Changing an antibody Fv against a Parvularcula Sel1 repeat protein

Target, a Sel1 repeat family protein from Parvularcula: MSIETRIEEILSAERVPSADEMYRMGIEASTGVEGGGVDLVAAHKWFNLAALQGNEEAMFYRRQITEEMDSRQVAAAQRDAREWLRKHRPAVTPAA

Starting Fv: VH: QVQLQESGPGLVAPSQSLSITCTVSGFSLTKYVINWVRQPPGKGLEWLGMILFKRRTNYNSALKSRLSISKDNSKSQVFLKMNSLHTDDTARYYCARLGNSGDDYWGQGTTLTVSS VL: DIVLTQSPASLSASVGETVTITCRASGNNYGNLAWYQQKQGKSPQLLVYYADKTADGVPSRFSGSGSGTQYSLKINSLQPEDFGSYYCQHANFLSSTFGGGTKLEIK

The two are predicted to dock like this:
Amino acid sequence: MSIETRIEEILSAERVPSADEMYRMGIEASTGVEGGGVDLVAAHKWFNLAALQGNEEAMFYRRQITEEMDSRQVAAAQRDAREWLRKHRPAVTPAA
Amino acid sequence: QVQLQESGPGLVAPSQSLSITCTVSGFSLTKYVINWVRQPPGKGLEWLGMILFKRRTNYNSALKSRLSISKDNSKSQVFLKMNSLHTDDTARYYCARLGNSGDDYWGQGTTLTVSS
Amino acid sequence: DIVLTQSPASLSASVGETVTITCRASGNNYGNLAWYQQKQGKSPQLLVYYADKTADGVPSRFSGSGSGTQYSLKINSLQPEDFGSYYCQHANFLSSTFGGGTKLEIK
């Protein structure tokens, strides 16, 4: 890992998106971004993270987007969400 | 460059069926959701339905029994069908790529008149 | 299903005035709200997305605000080209909803 990459990770950790921002990132990825189109893996990741942070609407949309995915895509999204959490440790702990 | 263009019959009699074609360019239908929206003369916008990148469809619940959306990815075409037309279905019909990230693309719309 | 209630239905204002149009969502919209302008005979055009993000090429006199169930579009220093209809919108990969619209007439 380069020093530039470490610096970027530190700076982005101070800018953790809120649950509602993560939800909107999931909506964006699931409807198609300019130049990239629909990214189902990213959509599932952001809905999953938003749900963990308390956005209940994201839980429903995670389930709905899963219907458009195969098992390989779901596994990738789950792995990406775990990796994101490891790197960014959310500022707000989900309520038990 | 992204473009959408609607093509339809213009005039249809009541009780008949509508078929409108949306031809897209500049992007793949396998990567974007396409929406259908209509606007009666002098009135507001009404969402009709959408077709997802893998052909799943969702419809306005008030119109669902009369609507069918399909597509042909290889021809870059999306199709709207509406059965049992009424004079109230007179409207301009749009297809649109409605993103949630600052870029939306609309066709110019095609007018349908339902009249005997 | 989110229902969007837009007010006022029509509005008359003079060039140079500041106007505000409101949109109430039937439930929390989580900031996922857009504003469109539609001029006579034209397709709708995006002004604002995510409640307060201005779309590219939109004049800075347009601004959106709001959260939860309450949202607003503000037009500062109204210009003659601003008259037309305005719609709020919520959309995702399952459905889309438009407000009933506001017809803005320039005095």
């Amino acid at each position: 890992m380069s020093i530039e990459t470490r610096i970027e990770e530190i700076l982005s950790a101070e800018r953790v998106p809120s649950a509602d921002e993560m939800y909107r990132m999931g909506i964006e990825a699931s409807t198609g971004v300019e130049g990239g189109g629909v990214d189902l893996v990213a959509a599932h990741k952001w809905f999953n993270l938003a749900a963990l942070q308390g956005n209940e609407e994201a839980m429903f949309y995670r389930r709905q987007i899963t219907e458009e995915m195969d098992s390989r895509q779901v596994a990738a999204a789950q792995r990406d969400a775990r990796e994101w959490l490891r790197k960014h440790r959310p500022a707000v702990t989900p309520a038990a | 460059q992204v473009q959408l263009q609607e093509s339809g019959p213009g005039l249809v009699a009541p009780s008949q069926s509508l078929s409108i074609t949306c031809t897209v360019s500049g992007f793949s239908l396998t990567k974007y959701v396409i929406n259908w929206v209509r606007q009666p003369p002098g009135k507001g916008l009404e969402w009709l339905g959408m077709i997802l990148f893998k052909r799943r469809t969702n419809y306005n619940s008030a119109l669902k029994s009369r609507l069918s959306i399909s597509k042909d990815n290889s021809k870059s075409q999306v199709f709207l069908k509406m059965n049992s037309l009424h004079t109230d279905d007179t409207a301009r019909y749009y297809c649109a790529r409605l993103g949630n990230s600052g870029d939306d693309y609309w066709g110019q719309g095609t007018t349908l008149t339902v009249s005997s | 299903d989110i229902v969007l209630t837009q007010s006022p239905a029509s509005l008359s204002a003079s060039v140079g005035e500041t106007v505000t149009i409101t949109c109430r969502a039937s439930g929390n919209n989580y900031g996922n709200l857009a504003w469109y302008q539609q001029k006579q005979g034209k397709s709708p055009q995006l002004l604002v997305y995510y409640a307060d993000k201005t779309a590219d090429g939109v004049p800075s006199r347009f601004s959106g605000s709001g959260s939860g169930t309450q949202y607003s579009l503000k037009i500062n220093s109204l210009q003659p080209e601003d008259f037309g209809s305005y719609y709020c919108q919520h959309a995702n990969f399952l459905s889309s909803t438009f407000g009933g619209g506001t017809k803005l007439e320039i005095k």

The site comprised a helical stretch from D20 to T31, a glycine-rich loop from G32 to V38, and a mostly helical surface including L40, F47, Y61 and the acidic E67 and E68. Target residues carry no prefix, while H: and L: mark the antibody's heavy and light chains, each numbered sequentially. All structures and effects of changes were computed, not measured. Each design was built on and compared with the reference, the best design so far, initially the starting Fv.

H:N100L + L:N92D had a strongly negative predicted effect. H:N100, in CDR-H3, had hydrogen-bonded to T31, and L:N92, in CDR-L3, to Y61, with both resting on I27. Leucine cannot make such a bond and aspartate adds charge beside a hydrophobic residue, but no reliable pose emerged to test either explanation.

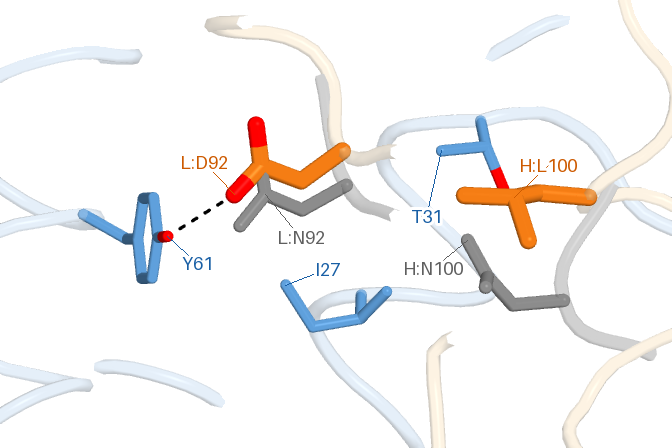
L:N92D and H:N100L with target I27, T31 and Y61; old side chains are gray, new ones orange and target residues blue. The close-ups each come from a single predicted structure, whose polar contacts are dashed; the text follows the consensus of the predictions, so the two can differ.

For L:Y30V + L:N92M, the predicted effect was also strongly negative. The CDR-L1 tyrosine had lain against D20, Y23, N55 and E57, a span valine probably could not cover, and methionine removed the polar group that bonded to Y61. The binding geometry was left uncertain.

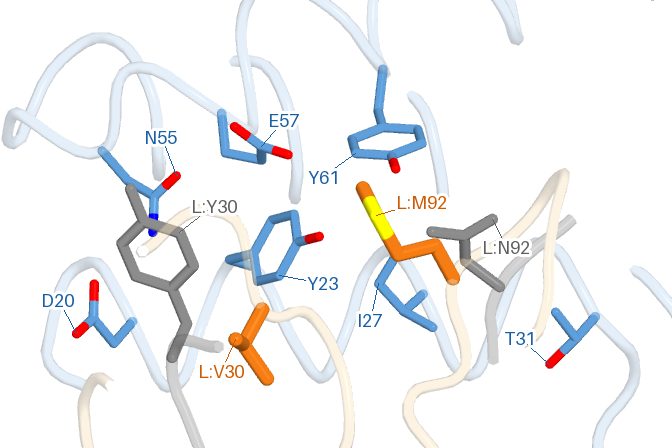
L:Y30V and L:N92M, laid onto the reference pose, with D20, Y23, I27, T31, N55, E57 and Y61.

H:F53R + H:R97N + L:F93Y produced a large negative predicted effect. H:F53 had covered V38, L40 and E68, H:R97 had formed a salt bridge with E34, and L:F93 had nestled among S30, F47, Y61, Q64 and I65. Two greasy rings gave way to more polar groups and a charge pair was removed, but without a dependable model the costs could not be separated.

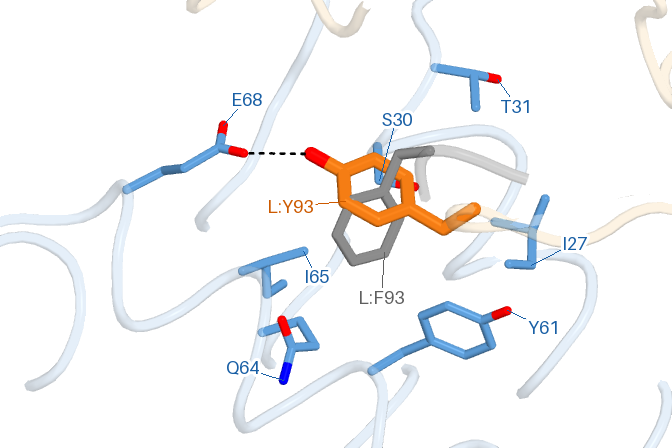
L:F93Y with I27, S30, T31, Y61, Q64, I65 and E68.

The predicted effect of H:L52Q + L:A91I was negative. The original residues only grazed E68 and I27, respectively, and the replacements gained nothing. H:N100 lost its bond to T31, L:N92 left I27 and H:F53 left E68, suggesting that peripheral changes had disturbed their neighbours.

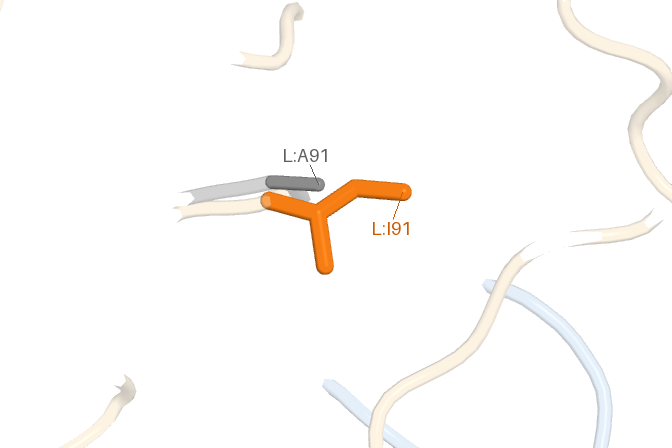
L:A91I, with no target residue close enough to be drawn.

With H:Y32V + L:N92Y, the predicted effect was sharply negative. H:Y32, in CDR-H1, had hydrogen-bonded to the loop backbone at V33, G35 and G37, which a valine side chain cannot do. Tyrosine may also have crowded I27 and Y61, although no trustworthy pose was obtained.

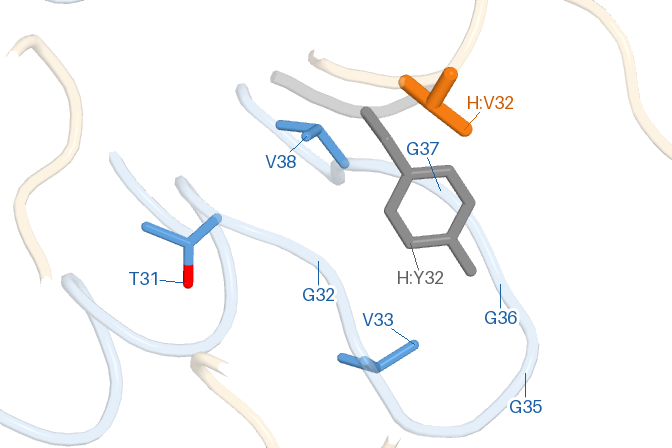
H:Y32V with T31, G32, V33, G35, G36, G37 and V38.

L:N92S + L:F93L gave a strongly negative predicted effect. Both side chains shrank where CDR-L3 had met I27, F47, Y61 and I65. Poorer filling of this hydrophobic patch was plausible, but the complex could not be modelled with confidence.

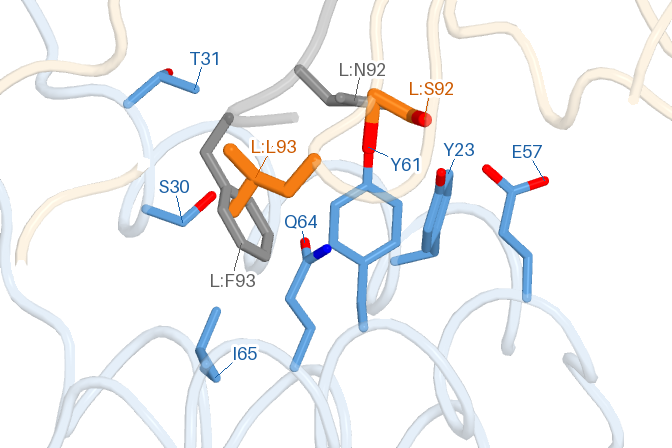
L:F93L and L:N92S with Y23, S30, T31, E57, Y61, Q64 and I65.

H:L52S + H:R56K + H:N100S was negative in its predicted effect. Position H:52 remained marginal. Lysine kept the salt bridge to E67 but lost arginine's bridge to E68 and bond to Q64, consistent with its smaller bonding group. H:S100 only brushed I27 and T31, and L:F93 slipped off F47 and Y61.

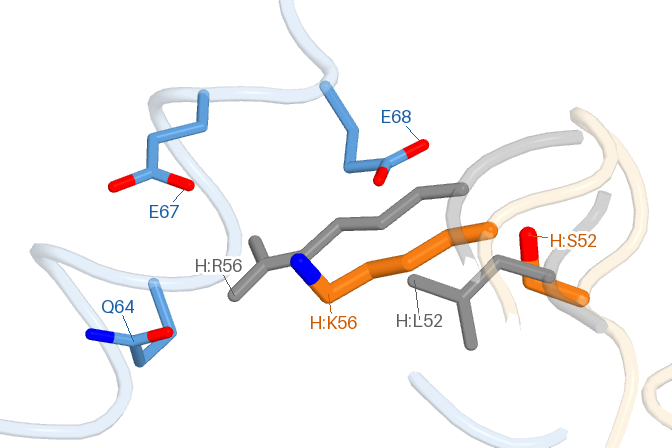
H:R56K and H:L52S with Q64, E67 and E68.

For L:N92T + L:L94I, the predicted effect was positive. Threonine retained the contact with I27 and the hydrogen bond to Y61, while isoleucine lay against F60, Y61 and Q64 as leucine had. CDR-H2 gained hydrogen bonds around E68 and M69, though H:Y32 lost part of its hold on the loop. Beta-branched side chains may have steadied CDR-L3, but the local contacts did not explain the gain. This design became the reference.

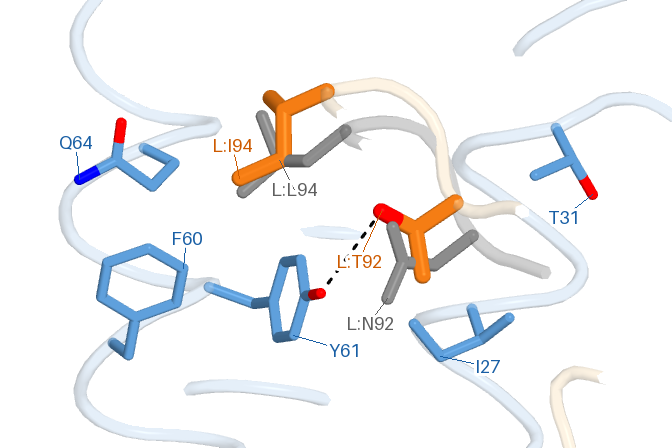
L:N92T and L:L94I with I27, T31, F60, Y61 and Q64.

H:V33N + L:G31S had a positive predicted effect. Neither original residue had touched the target consistently. Now H:N33 hydrogen-bonded to the backbone of S30, L:S31 rested against R24, and H:Y32 recovered its bonds to V33 and G35, although H:F53 left E68. Small polar side chains apparently put idle positions to use, and both were carried into the new reference.

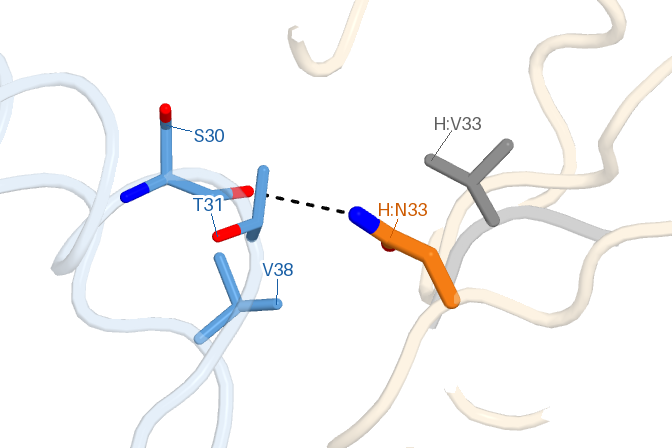
H:V33N with S30, T31 and V38.

The predicted effect of H:D103N + L:Y50H was strongly negative. Asparagine removed a like charge near E34, seemingly a benefit, but made no lasting contact. In CDR-L2, histidine gave up tyrosine's packing and hydrogen bond at R24 and lay against I27 and E28. CDR-H3 also rearranged, losing the bonds from H:N100 to T31 and H:Y105 to E34. Any electrostatic relief seemed outweighed.

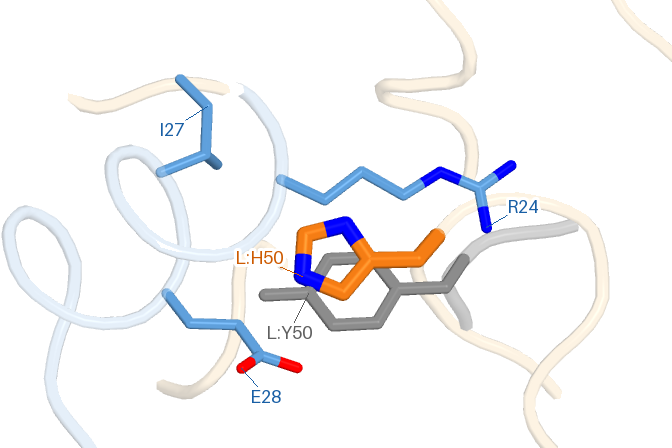
L:Y50H with R24, I27 and E28.

H:S101N + L:S31T left the prediction essentially unchanged. Asparagine touched E28 as serine had, and threonine exchanged packing on R24 for a hydrogen bond to it, while H:Y105 stopped packing against E34. Similar polar residues seemed interchangeable here, and the reference stayed.

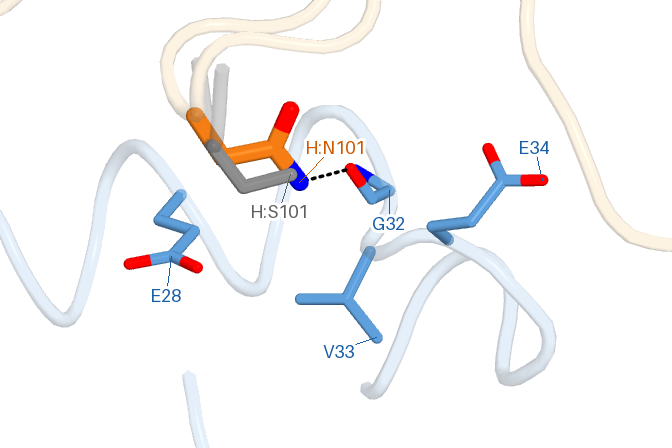
H:S101N with E28, G32, V33 and E34.

L:T92S + L:F93R brought a large negative predicted effect. Serine kept the bond to Y61 but, lacking threonine's methyl group, lost I27. Arginine reached E68 to form a salt bridge while abandoning F47 and Q64, and H:N100 lost its bond to T31. A new charge pair apparently could not replace hydrophobic packing.

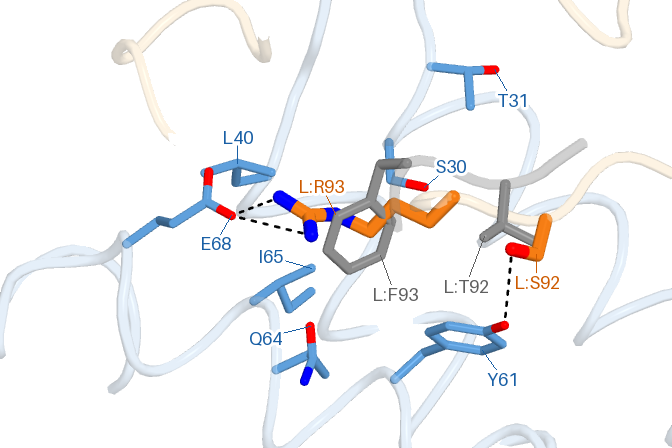
L:F93R and L:T92S with S30, T31, L40, Y61, Q64, I65 and E68.

For H:S101I + L:I94T, the predicted effect was neutral. H:I101 still touched E28, and L:T94 still lay against Y61 and Q64. Both positions seemed tolerant of a shift in polarity, but neither change was kept.

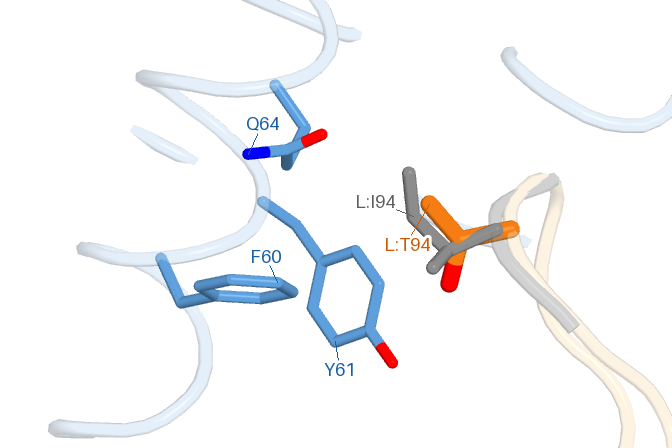
L:I94T with F60, Y61 and Q64.

H:K54R + L:N32I + L:S96F had a positive predicted effect. Arginine preserved the bond to the E68 backbone and added packing on that residue. L:N32 had only skimmed Y23, R24 and I27, whereas isoleucine settled against them, plausibly suiting their nonpolar portions. Position L:96 had no stable target contact before or after. The credit could not be divided, and all three changes entered the reference.

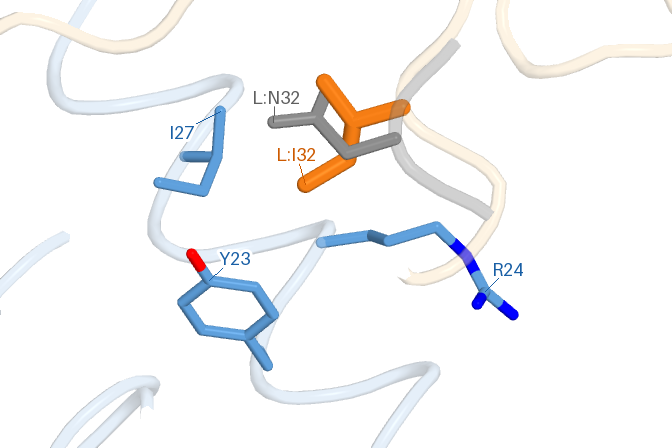
L:N32I with Y23, R24 and I27.

With H:Y32F + L:F93Y, the predicted effect was negative. Removing the hydroxyl at H:32 left a ring against the loop but erased the bonds to V33, G35 and G37. Adding one at L:93 coincided with loss of F47, while L:T92 left I27. The loop appeared to prefer a polar ring tip, and the helical patch a nonpolar one.

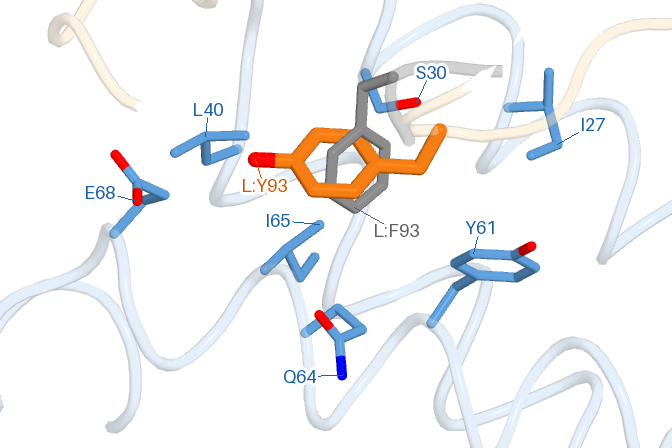
L:F93Y with I27, S30, L40, Y61, Q64, I65 and E68.

The predicted effect of H:Y32S + H:R97H + L:Y30T was heavily negative. Serine lost the loop hydrogen bonds despite having a hydroxyl, suggesting that reach mattered too. Histidine gave up the E34 salt bridge. Threonine kept D20, Y23 and a backbone bond to R24, but no longer reached E57.

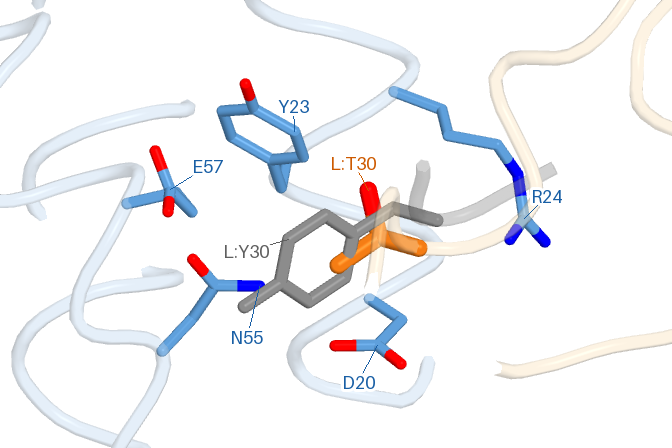
L:Y30T with D20, Y23, R24, N55 and E57.

H:K31H + L:I32M + L:I94V gave a strongly negative predicted effect. Histidine preserved the main-chain bond to V38, but methionine lost Y23 and valine scarcely reached Y61 and Q64. L:Y50 lost its bond to R24, L:T92 left I27 and L:F93 left F47, suggesting a general loosening of the light chain's fit.

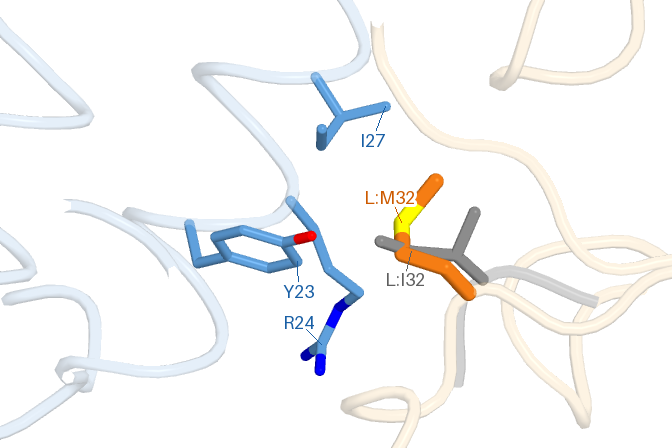
L:I32M with Y23, R24 and I27.

The best design overall carried H:V33N + H:K54R + L:G31S + L:N32I + L:N92T + L:L94I + L:S96F. It was predicted to be far better than the start, with a confidently modelled interface.

Final Fv: VH: QVQLQESGPGLVAPSQSLSITCTVSGFSLTKYNINWVRQPPGKGLEWLGMILFRRRTNYNSALKSRLSISKDNSKSQVFLKMNSLHTDDTARYYCARLGNSGDDYWGQGTTLTVSS VL: DIVLTQSPASLSASVGETVTITCRASGNNYSILAWYQQKQGKSPQLLVYYADKTADGVPSRFSGSGSGTQYSLKINSLQPEDFGSYYCQHATFISFTFGGGTKLEIK

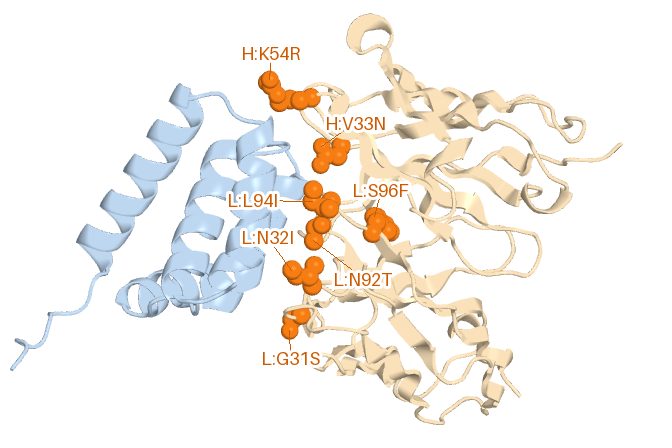
The whole final complex, with the target pale blue, the binder pale orange and side chains that differ from the start as orange spheres.

Because changes always came in groups, preferences at single positions remained inferences. On the light chain, the predictions favored phenylalanine at L:93 against F47, Y61 and I65, threonine at L:92 to combine packing with a hydrogen bond, isoleucine at L:32 against Y23, R24 and I27, and tyrosines at L:30 and L:50. On the heavy chain, they favored tyrosine at H:32 for the loop backbone, asparagines at H:33 and H:100 for S30 and T31, phenylalanine at H:53 over V38 and L40, and arginines at H:54, H:56 and H:97 facing the glutamates. H:101 tolerated varied side chains, and L:31 and L:94 accepted threonine. The changes to avoid, by these predictions, were shrinking the aromatic anchors, making L:93 polar, and stripping away the groups that bonded to the loop, T31 and the acidic residues.